A proline, lodged in a loop just after a cysteine, was the most distinctive residue of the site on Sjogrens syndrome scleroderma autoantigen 1 from Thermoprotei. Helices and a short strand made up much of the surrounding surface.

Target sequence, possibly a single domain: MKDETLVKKMAELLKSGATMLDKTCPVCNTPLFRLKNDDVVCPKCNSRVYIVSSEEEESRVFSSLAISNLEKTIATKINDLDNRLQRTSDLDELKLLTMILLGLLDALDKIRKLTK

Starting minibinder, 67 residues: MNYRALSDDELERLIRAMWREAVRRQERAARRAGRRRRKPEYAGPAPYYLDEDGMYLSQWPPPGALQ

A model of the two together, with the target as the first chain:
């Protein structure tokens, strides 16, 4: 991203009431912004950044992000299984794919109840 | 401060000054932390940094981890 474009984004953030922090993004080293809703974001990465103050808070953020990533992985695997299910005419393979799919759907349901 | 009252040029100069200061302060904090930096861990959900004020988690998944 060119510096001129990024400076324009920062200007828009400041005008909207966001505050530039003295901390920089751990990935791209761009100054972070605290939005009015208290979220911290990197305007270059367009991603949320978490600032934690304790080992317990770090562990909770870590677990939450891990669960979110697992949900995405399960959804990807379900899509892959659907593609195989559409191609198969073998009844033994169909049975196996269906059993795996039920397990993945159950896991996804449990994950969504945890993040509800 | 009323950023809307500044001309485009004034606001850009202010932003670049604020940017330089934020980077300078981050570099100073990193030097004070010295050997307290952690290397990224792929066993966890994302790479992160530790500094004297806490840790940051910016992205998930890490770049290249899923390739």
């Amino acid at each position: 991203m060119k510096d001129e474009t990024l400076v324009k984004k920062m200007a828009e953030l400041l005008k909207s009431g966001a505050t530039m922090l003295d901390k920089t993004c751990p990935v791209c080293n761009t100054p972070l912004f605290r939005l009015k809703n208290d979220d911290v974001v990197c305007p270059k990465c367009n991603s949320r950044v978490y600032i934690v103050s304790s080992e317990e808070e770090e562990s909770r953020v870590f677990s939450s992000l891990a669960i979110s990533n697992l949900e995405k992985t399960i959804a990807t695997k379900i899509n892959d299984l659907d593609n195989r299910l559409q191609r198969t005419s073998d009844l033994d393979e169909l049975k196996l794919l269906t059993m795996i799919l039920l397990g993945l759907l159950d896991a996804l349901d449990k994950i969504r109840k945890l993040t509800k | 401060m009323n950023y809307r009252a500044l001309s485009d040029d004034e606001l850009e100069r202010l932003i670049r000054a604020m940017w330089r200061e934020a980077v300078r302060r981050q570099e100073r904090a990193a030097r004070r932390a010295g050997r307290r930096r952690r290397k990224p861990e792929y066993a966890g959900p994302a790479p992160y940094y530790l500094d004297e004020d806490g840790m940051y988690l910016s992205q998930w998944p890490p770049p290249g981890a899923l390739q």

All structures and binding effects here were computed, and none has been tested by experiment.

At the start, the binder's first helix laid Leu11, Ile15 and Trp19 against the target's N-terminal helix, while its Tyr49 met the target's Pro26. Each step mutated the incumbent, the best design so far, and was compared with it. Mutations always refer to the binder.

## Step 1: Positions 15 and 45

I15V/P45Y left the modelled interaction about the same, and the incumbent stayed. In the binder's helix, the shorter valine kept the target's Val7, Met10 and Ala11 but no longer reached Leu14. In the loop, tyrosine touched the target's Phe62 and Ala66, as proline had.

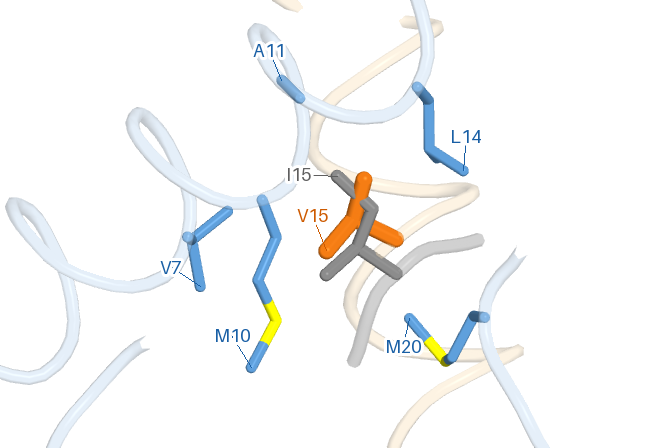
I15V near the target's Val7, Met10, Ala11 and Leu14, with the old side chain gray, the new one orange and target residues blue. Throughout, dashed lines are the polar contacts of just the one model drawn; some don't hold up in repeat predictions, and the text doesn't count them.

## Step 2: Position 57

L57F made no real difference to the modelled interaction and was set aside. Leucine, in the binder's second strand, had contacted the target's Val61 and formed a backbone hydrogen bond with Tyr50. Phenylalanine only grazed the target's Arg48 and Val49, so the original contacts appeared dispensable.

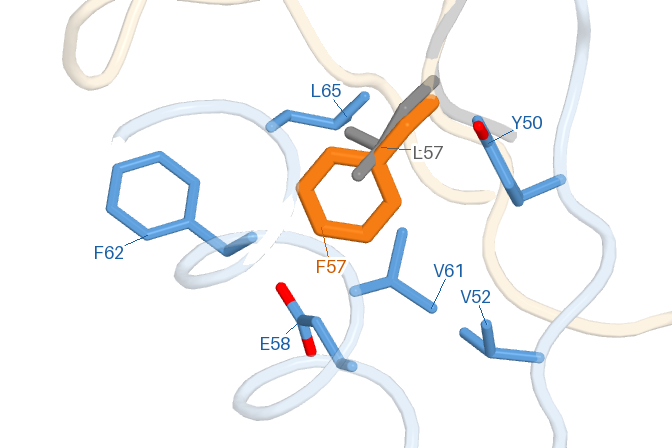
L57F beside the target's Tyr50, Val61 and Phe62.

## Step 3: Positions 38 and 45

With R38L/P45A, the modelled interaction held level, leaving the incumbent in place. Neither arginine nor leucine at loop position 38 engaged the target steadily. Alanine gave up proline's contacts with the target's Phe62 and Ala66, and the pose shifted, at no evident net cost.

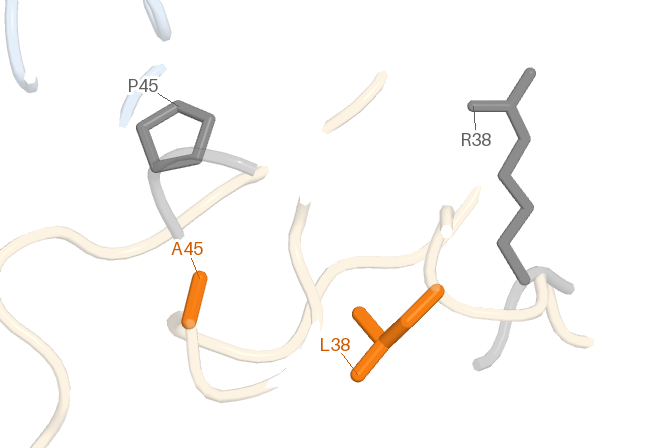
R38L/P45A, with the old binder laid onto the new pose and no target residue close enough to draw.

## Step 4: Position 38

R38F left the modelled interaction essentially unchanged and was dropped. The aromatic ring found no stable partner, just as arginine had found none. Elsewhere, the binder's Asp51 gained a salt bridge to the target's Lys23 without apparent benefit.

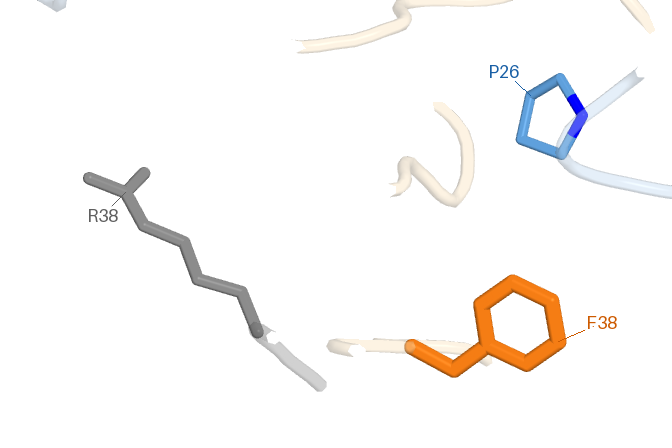
R38F near the target's Pro26, with the old binder laid onto the new pose.

## Step 5: Positions 22 and 25

After A22V/R25K, the modelled interaction was much as before, and the incumbent remained. Valine, in the binder's helix, added the target's Met20 and Asp22 to alanine's contact with Pro31. Lysine, though still positive, lost arginine's salt bridge to the target's Asp22. Gain and loss may have cancelled.

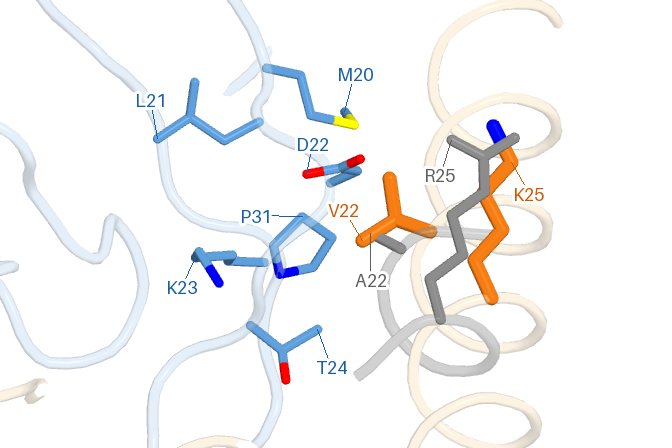
A22V/R25K facing the target's Met20, Asp22 and Pro31.

## Step 6: Positions 11 and 22

L11R/A22M weakened the modelled interaction and was discarded. Arginine kept leucine's contacts with the target's Ala11 and Lys15, but brought a positive charge close to that lysine. Methionine reached beyond the target's Pro31 to Asp22 and Thr24, while the binder's Arg25 lost its salt bridge. Charge repulsion or crowding could have been responsible; the step did not separate them.

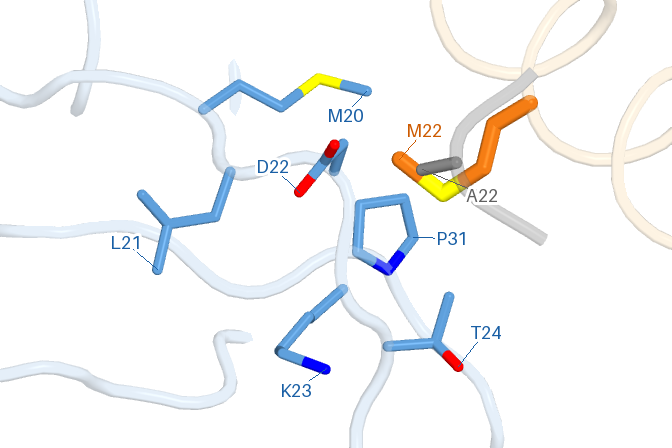
A22M beside the target's Asp22, Thr24 and Pro31.

## Step 7: Positions 12 and 54

E12Q/G54D had little effect on the modelled interaction, so the incumbent stood. Glutamine touched the target's Val7 as glutamate had, suggesting that this helix contact needed no charge. The loop glycine had brushed the target's Val52, whereas aspartate made no lasting contact in a shifted pose.

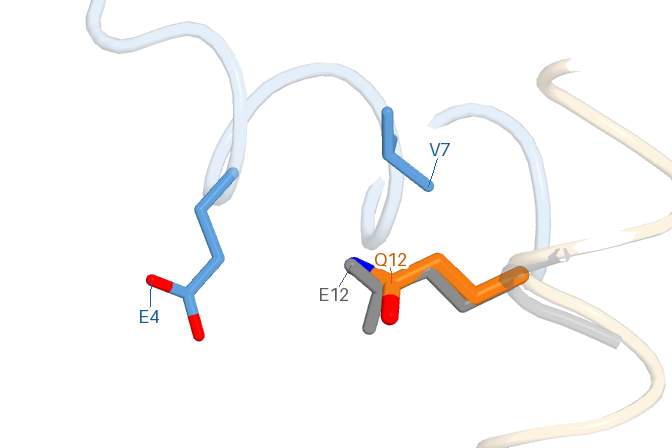
E12Q near the target's Glu4 and Val7.

## Step 8: Positions 18 and 25

The modelled interaction stayed roughly even with M18E/R25M, which was not kept. Both new helix residues retained their neighbours on the target, Met20 and Asp22 respectively, although methionine could not form arginine's salt bridge. The pose shifted, and new contacts, including a hydrogen bond from the binder's Arg37 to the target's Asn29, may have compensated.

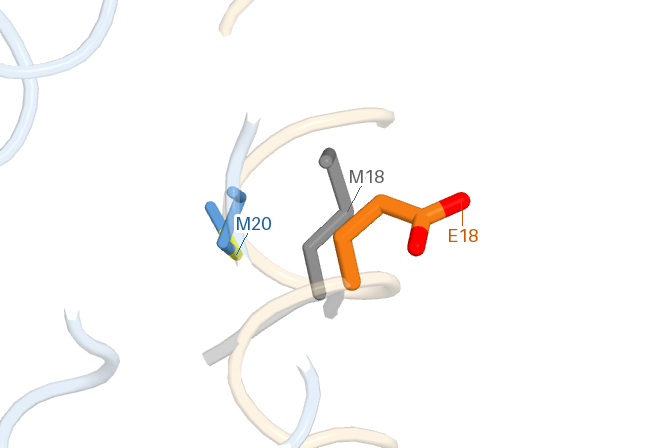
M18E against the target's Met20.

## Step 9: Position 38

R38N neither strengthened nor weakened the modelled interaction appreciably, and the incumbent stayed. The pose moved, but asparagine, like arginine, had no steady partner. Charged, aliphatic, aromatic and polar residues had now all failed to engage the target from this loop position.

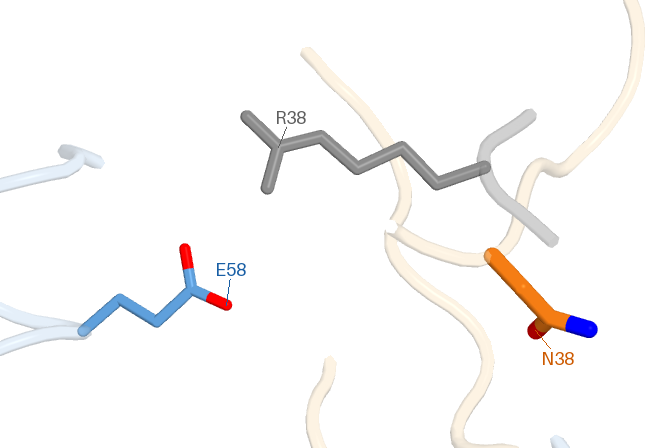
R38N with the target's Glu58.

## Step 10: Position 27

E27R left the modelled interaction about where it was and was set aside. This helix position had no stable target contact with either charge, which probably explained its tolerance. Elsewhere, the backbone hydrogen bond to the target's Val52 passed from the binder's Met55 to Tyr56.

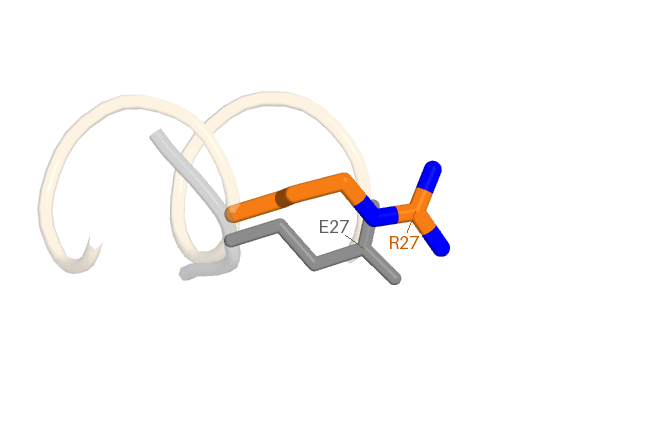
E27R, with no target residue close enough to draw.

## Step 11: Positions 15 and 59

I15F/Q59V made the modelled interaction far weaker and was rejected. Isoleucine had nestled among the target's Val7, Met10, Ala11 and Leu14, while glutamine, in the second strand, had met its Val27, Cys45 and Ser47. The mutant could not be placed reliably, so its contacts were unknown. A rigid ring may have overfilled the space between the helices, but the valine could also have been responsible.

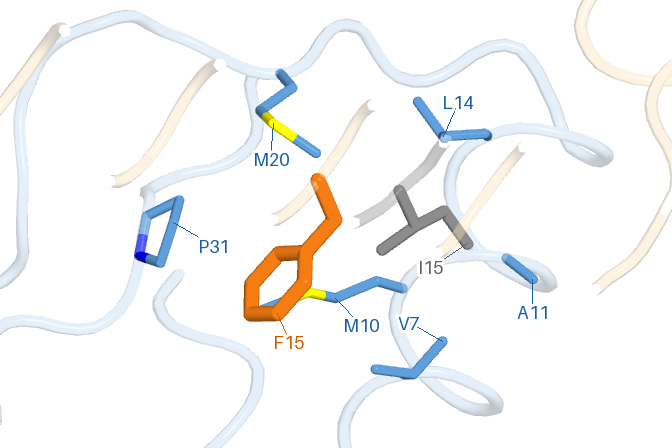
I15F among the target's Val7, Met10, Ala11 and Leu14.

## Step 12: Position 48

Y48H produced no clear change in the modelled interaction, and the incumbent remained. In the binder's first strand, histidine rested against the target's Glu58, which tyrosine had only skimmed. The binder's Met55 meanwhile lost its backbone hydrogen bond to the target's Val52, a bond that had often vanished without evident penalty.

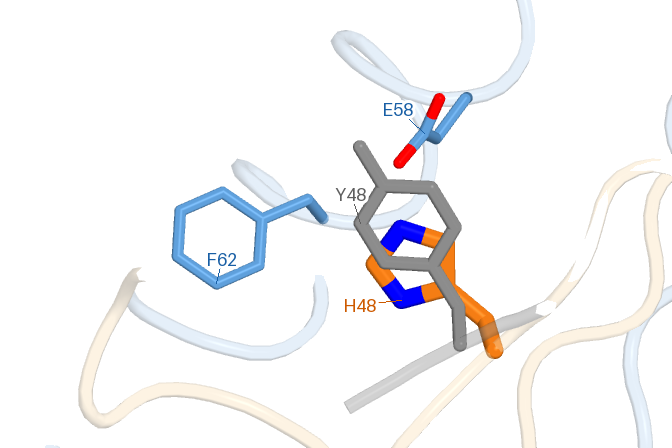
Y48H near the target's Glu58 and Phe62.

## Step 13: Positions 39 and 55

K39P/M55Q strengthened the modelled interaction and became the incumbent. Lysine had lacked a steady partner, but proline settled against the target's Pro26 and Val27, a nonpolar surface suited to its ring. Glutamine lost methionine's contacts with the target's Val52 and Glu58.

The pose shifted, bringing the binder's Pro47 onto the target's Arg48 and Tyr50, and the binder's Tyr48 onto the target's Pro26. This rearrangement plausibly supplied the gain, though neither loop mutation was tried alone.

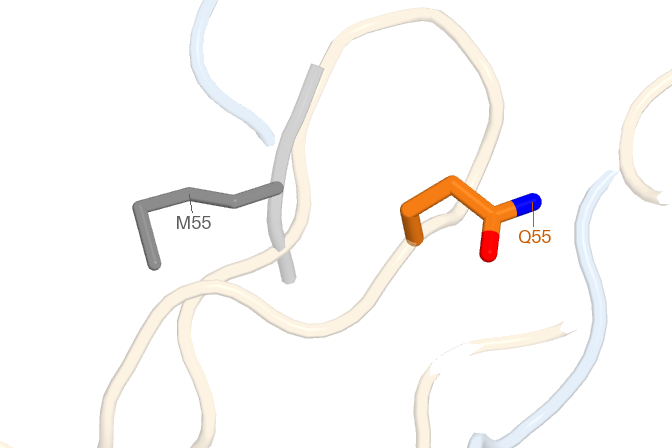
M55Q, with the old binder laid onto the new pose and no target residue close enough to draw.

## Step 14: Position 47

With P47H, the modelled interaction grew stronger, and the mutation joined the incumbent. Histidine touched the same target residues as proline, Arg48 and Tyr50, so the contacts alone did not explain the gain. Its flat ring may have suited those side chains, or restoring the backbone NH that proline lacks may have helped the binder's first strand.

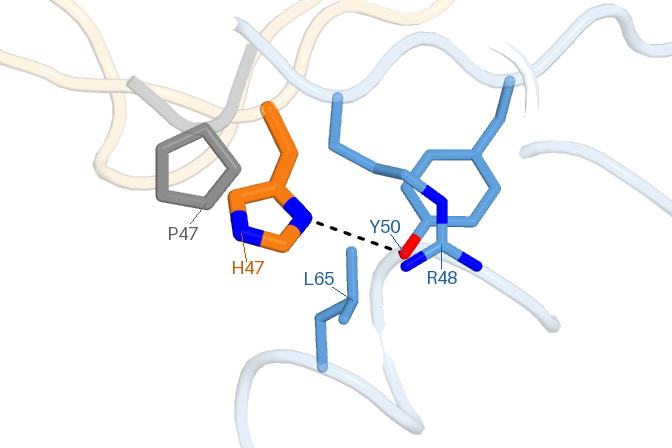
P47H beside the target's Arg48, Tyr50 and Leu65.

## Step 15: Positions 49 and 52

The modelled interaction became weaker with Y49H/E52P, which was discarded. The strand tyrosine had by now lain against the target's Tyr50 and Val61; in a shifted pose, histidine instead met Lys23 and Pro26 and hydrogen-bonded to the Thr24 backbone. Proline lost the loop glutamate's backbone hydrogen bond to the target's Lys23 and its contact with Ser53. The binder's Gln26 and Arg36 also lost hydrogen bonds to the target's Thr24. Either mutation could have unsettled the arrangement.

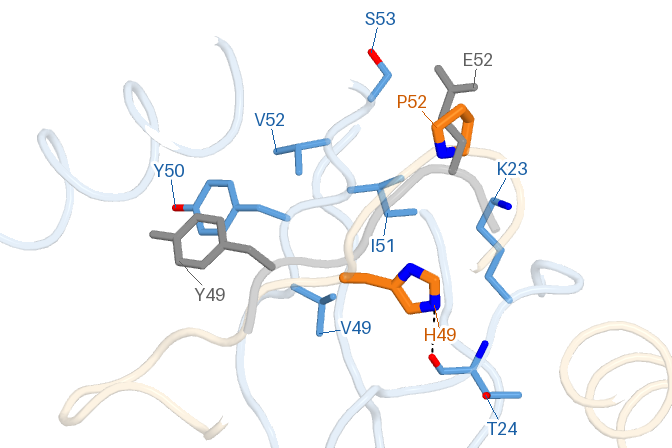
Y49H/E52P with the target's Lys23, Thr24, Tyr50 and Ser53.

## Step 16: Position 12

E12W gave a weaker modelled interaction, so the incumbent stayed. Tryptophan kept glutamate's contact with the target's Val7 and added Lys8, but the binder's Arg36 lost hydrogen bonds to the target's Thr24 backbone and Asn29. Since glutamine had been tolerated here, bulk seemed a likelier cause than the lost charge.

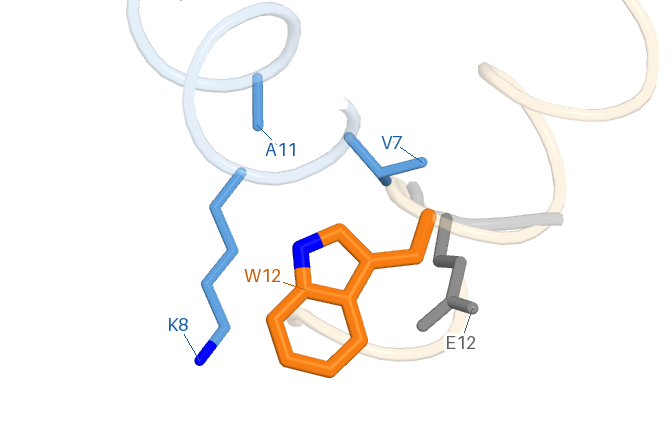
E12W beside the target's Val7, Lys8 and Ala11.

## Step 17: Positions 49 and 60

Y49I/W60Y made the modelled interaction stronger, and both mutations were carried forward. Isoleucine gave up the target's Tyr50, kept Val61 and added Val52, Glu58 and Phe62, a largely nonpolar patch suited to a branched side chain. In the second strand, tyrosine preserved tryptophan's contacts with the target's Phe62, Leu65 and Ala66 and added a hydrogen bond to Asn69. The binder's Glu52 also gained a hydrogen bond to the target's Ser53. Each mutation's share remained unresolved.

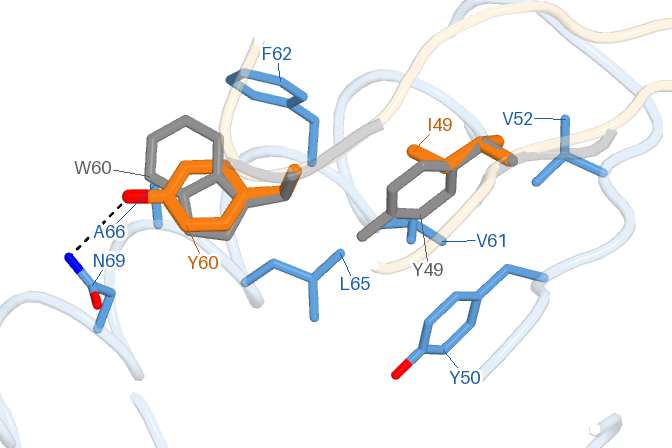
Y49I/W60Y against the target's Val52, Val61, Phe62, Leu65 and Asn69.

## Step 18: Position 8

D8N left the modelled interaction effectively unchanged and was not adopted. Aspartate and asparagine alike, in the binder's helix, made only glancing contact with the target's Lys15, so the negative charge had probably contributed little.

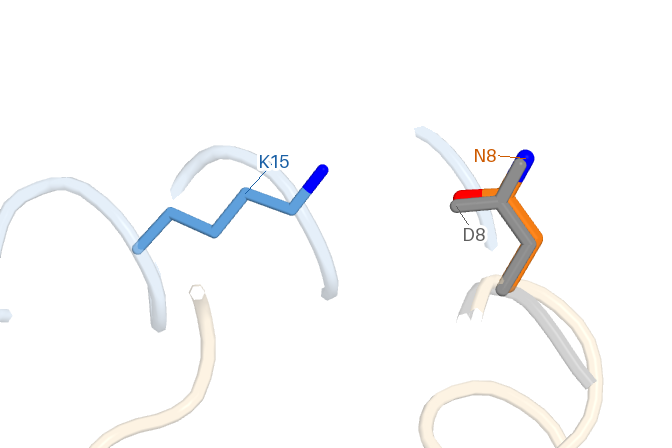
D8N near the target's Lys15.

## Step 19: Position 4

Under R4D, the modelled interaction held steady, and the incumbent remained. The loop arginine had leaned on the target's Lys15 and hydrogen-bonded to its backbone. Aspartate hardly reached that lysine despite its complementary charge, and the binder's Leu11 lost contact with it too, without evident cost.

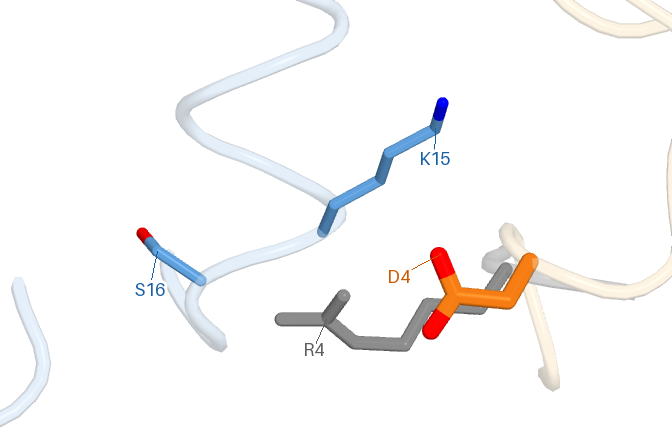
R4D near the target's Lys15 and Ser16.

## What the predictions favored

The best design came from step 17 and carried K39P/P47H/Y49I/M55Q/W60Y. Its modelled interaction was far stronger than the starting design's, and its interface was predicted with confidence.

Final sequence: MNYRALSDDELERLIRAMWREAVRRQERAARRAGRRRRPPEYAGPAHYILDEDGQYLSQYPPPGALQ

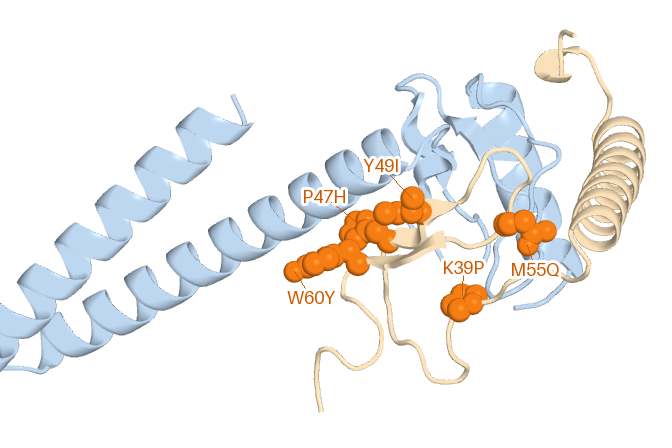
The final complex, with the target pale blue, the binder pale orange and side chains that differ from the start as orange spheres.

The predictions favored keeping the binder's hydrophobic helix face, with Leu11, Ile15 and Trp19 covering the target's Val7, Met10, Ala11 and Leu14. Position 15 accepted a branched aliphatic residue, whereas binder positions 8, 27 and 38 offered little to gain.

The predicted improvements came from the binder's loops and strands. They favored Pro39 against the target's Pro26, histidine at 47 over its Arg48 and Tyr50, isoleucine at 49 among its Val52, Val61 and Phe62, and tyrosine at 60 reaching its Asn69. Of these, only the histidine was tested alone. The binder's Tyr48 and Leu50 paired through their backbones with the target's strand, while its Gln26 and Arg36 hydrogen-bonded to the target's Thr24.

The predictions disfavored tryptophan at binder position 12 and, as pairs, L11R/A22M, Y49H/E52P and especially I15F/Q59V. By inference, the features to avoid were extra bulk between the helices, positive charge at position 11 beside the target's Lys15, and changes that disturbed the hydrogen bonds around the target's Thr24.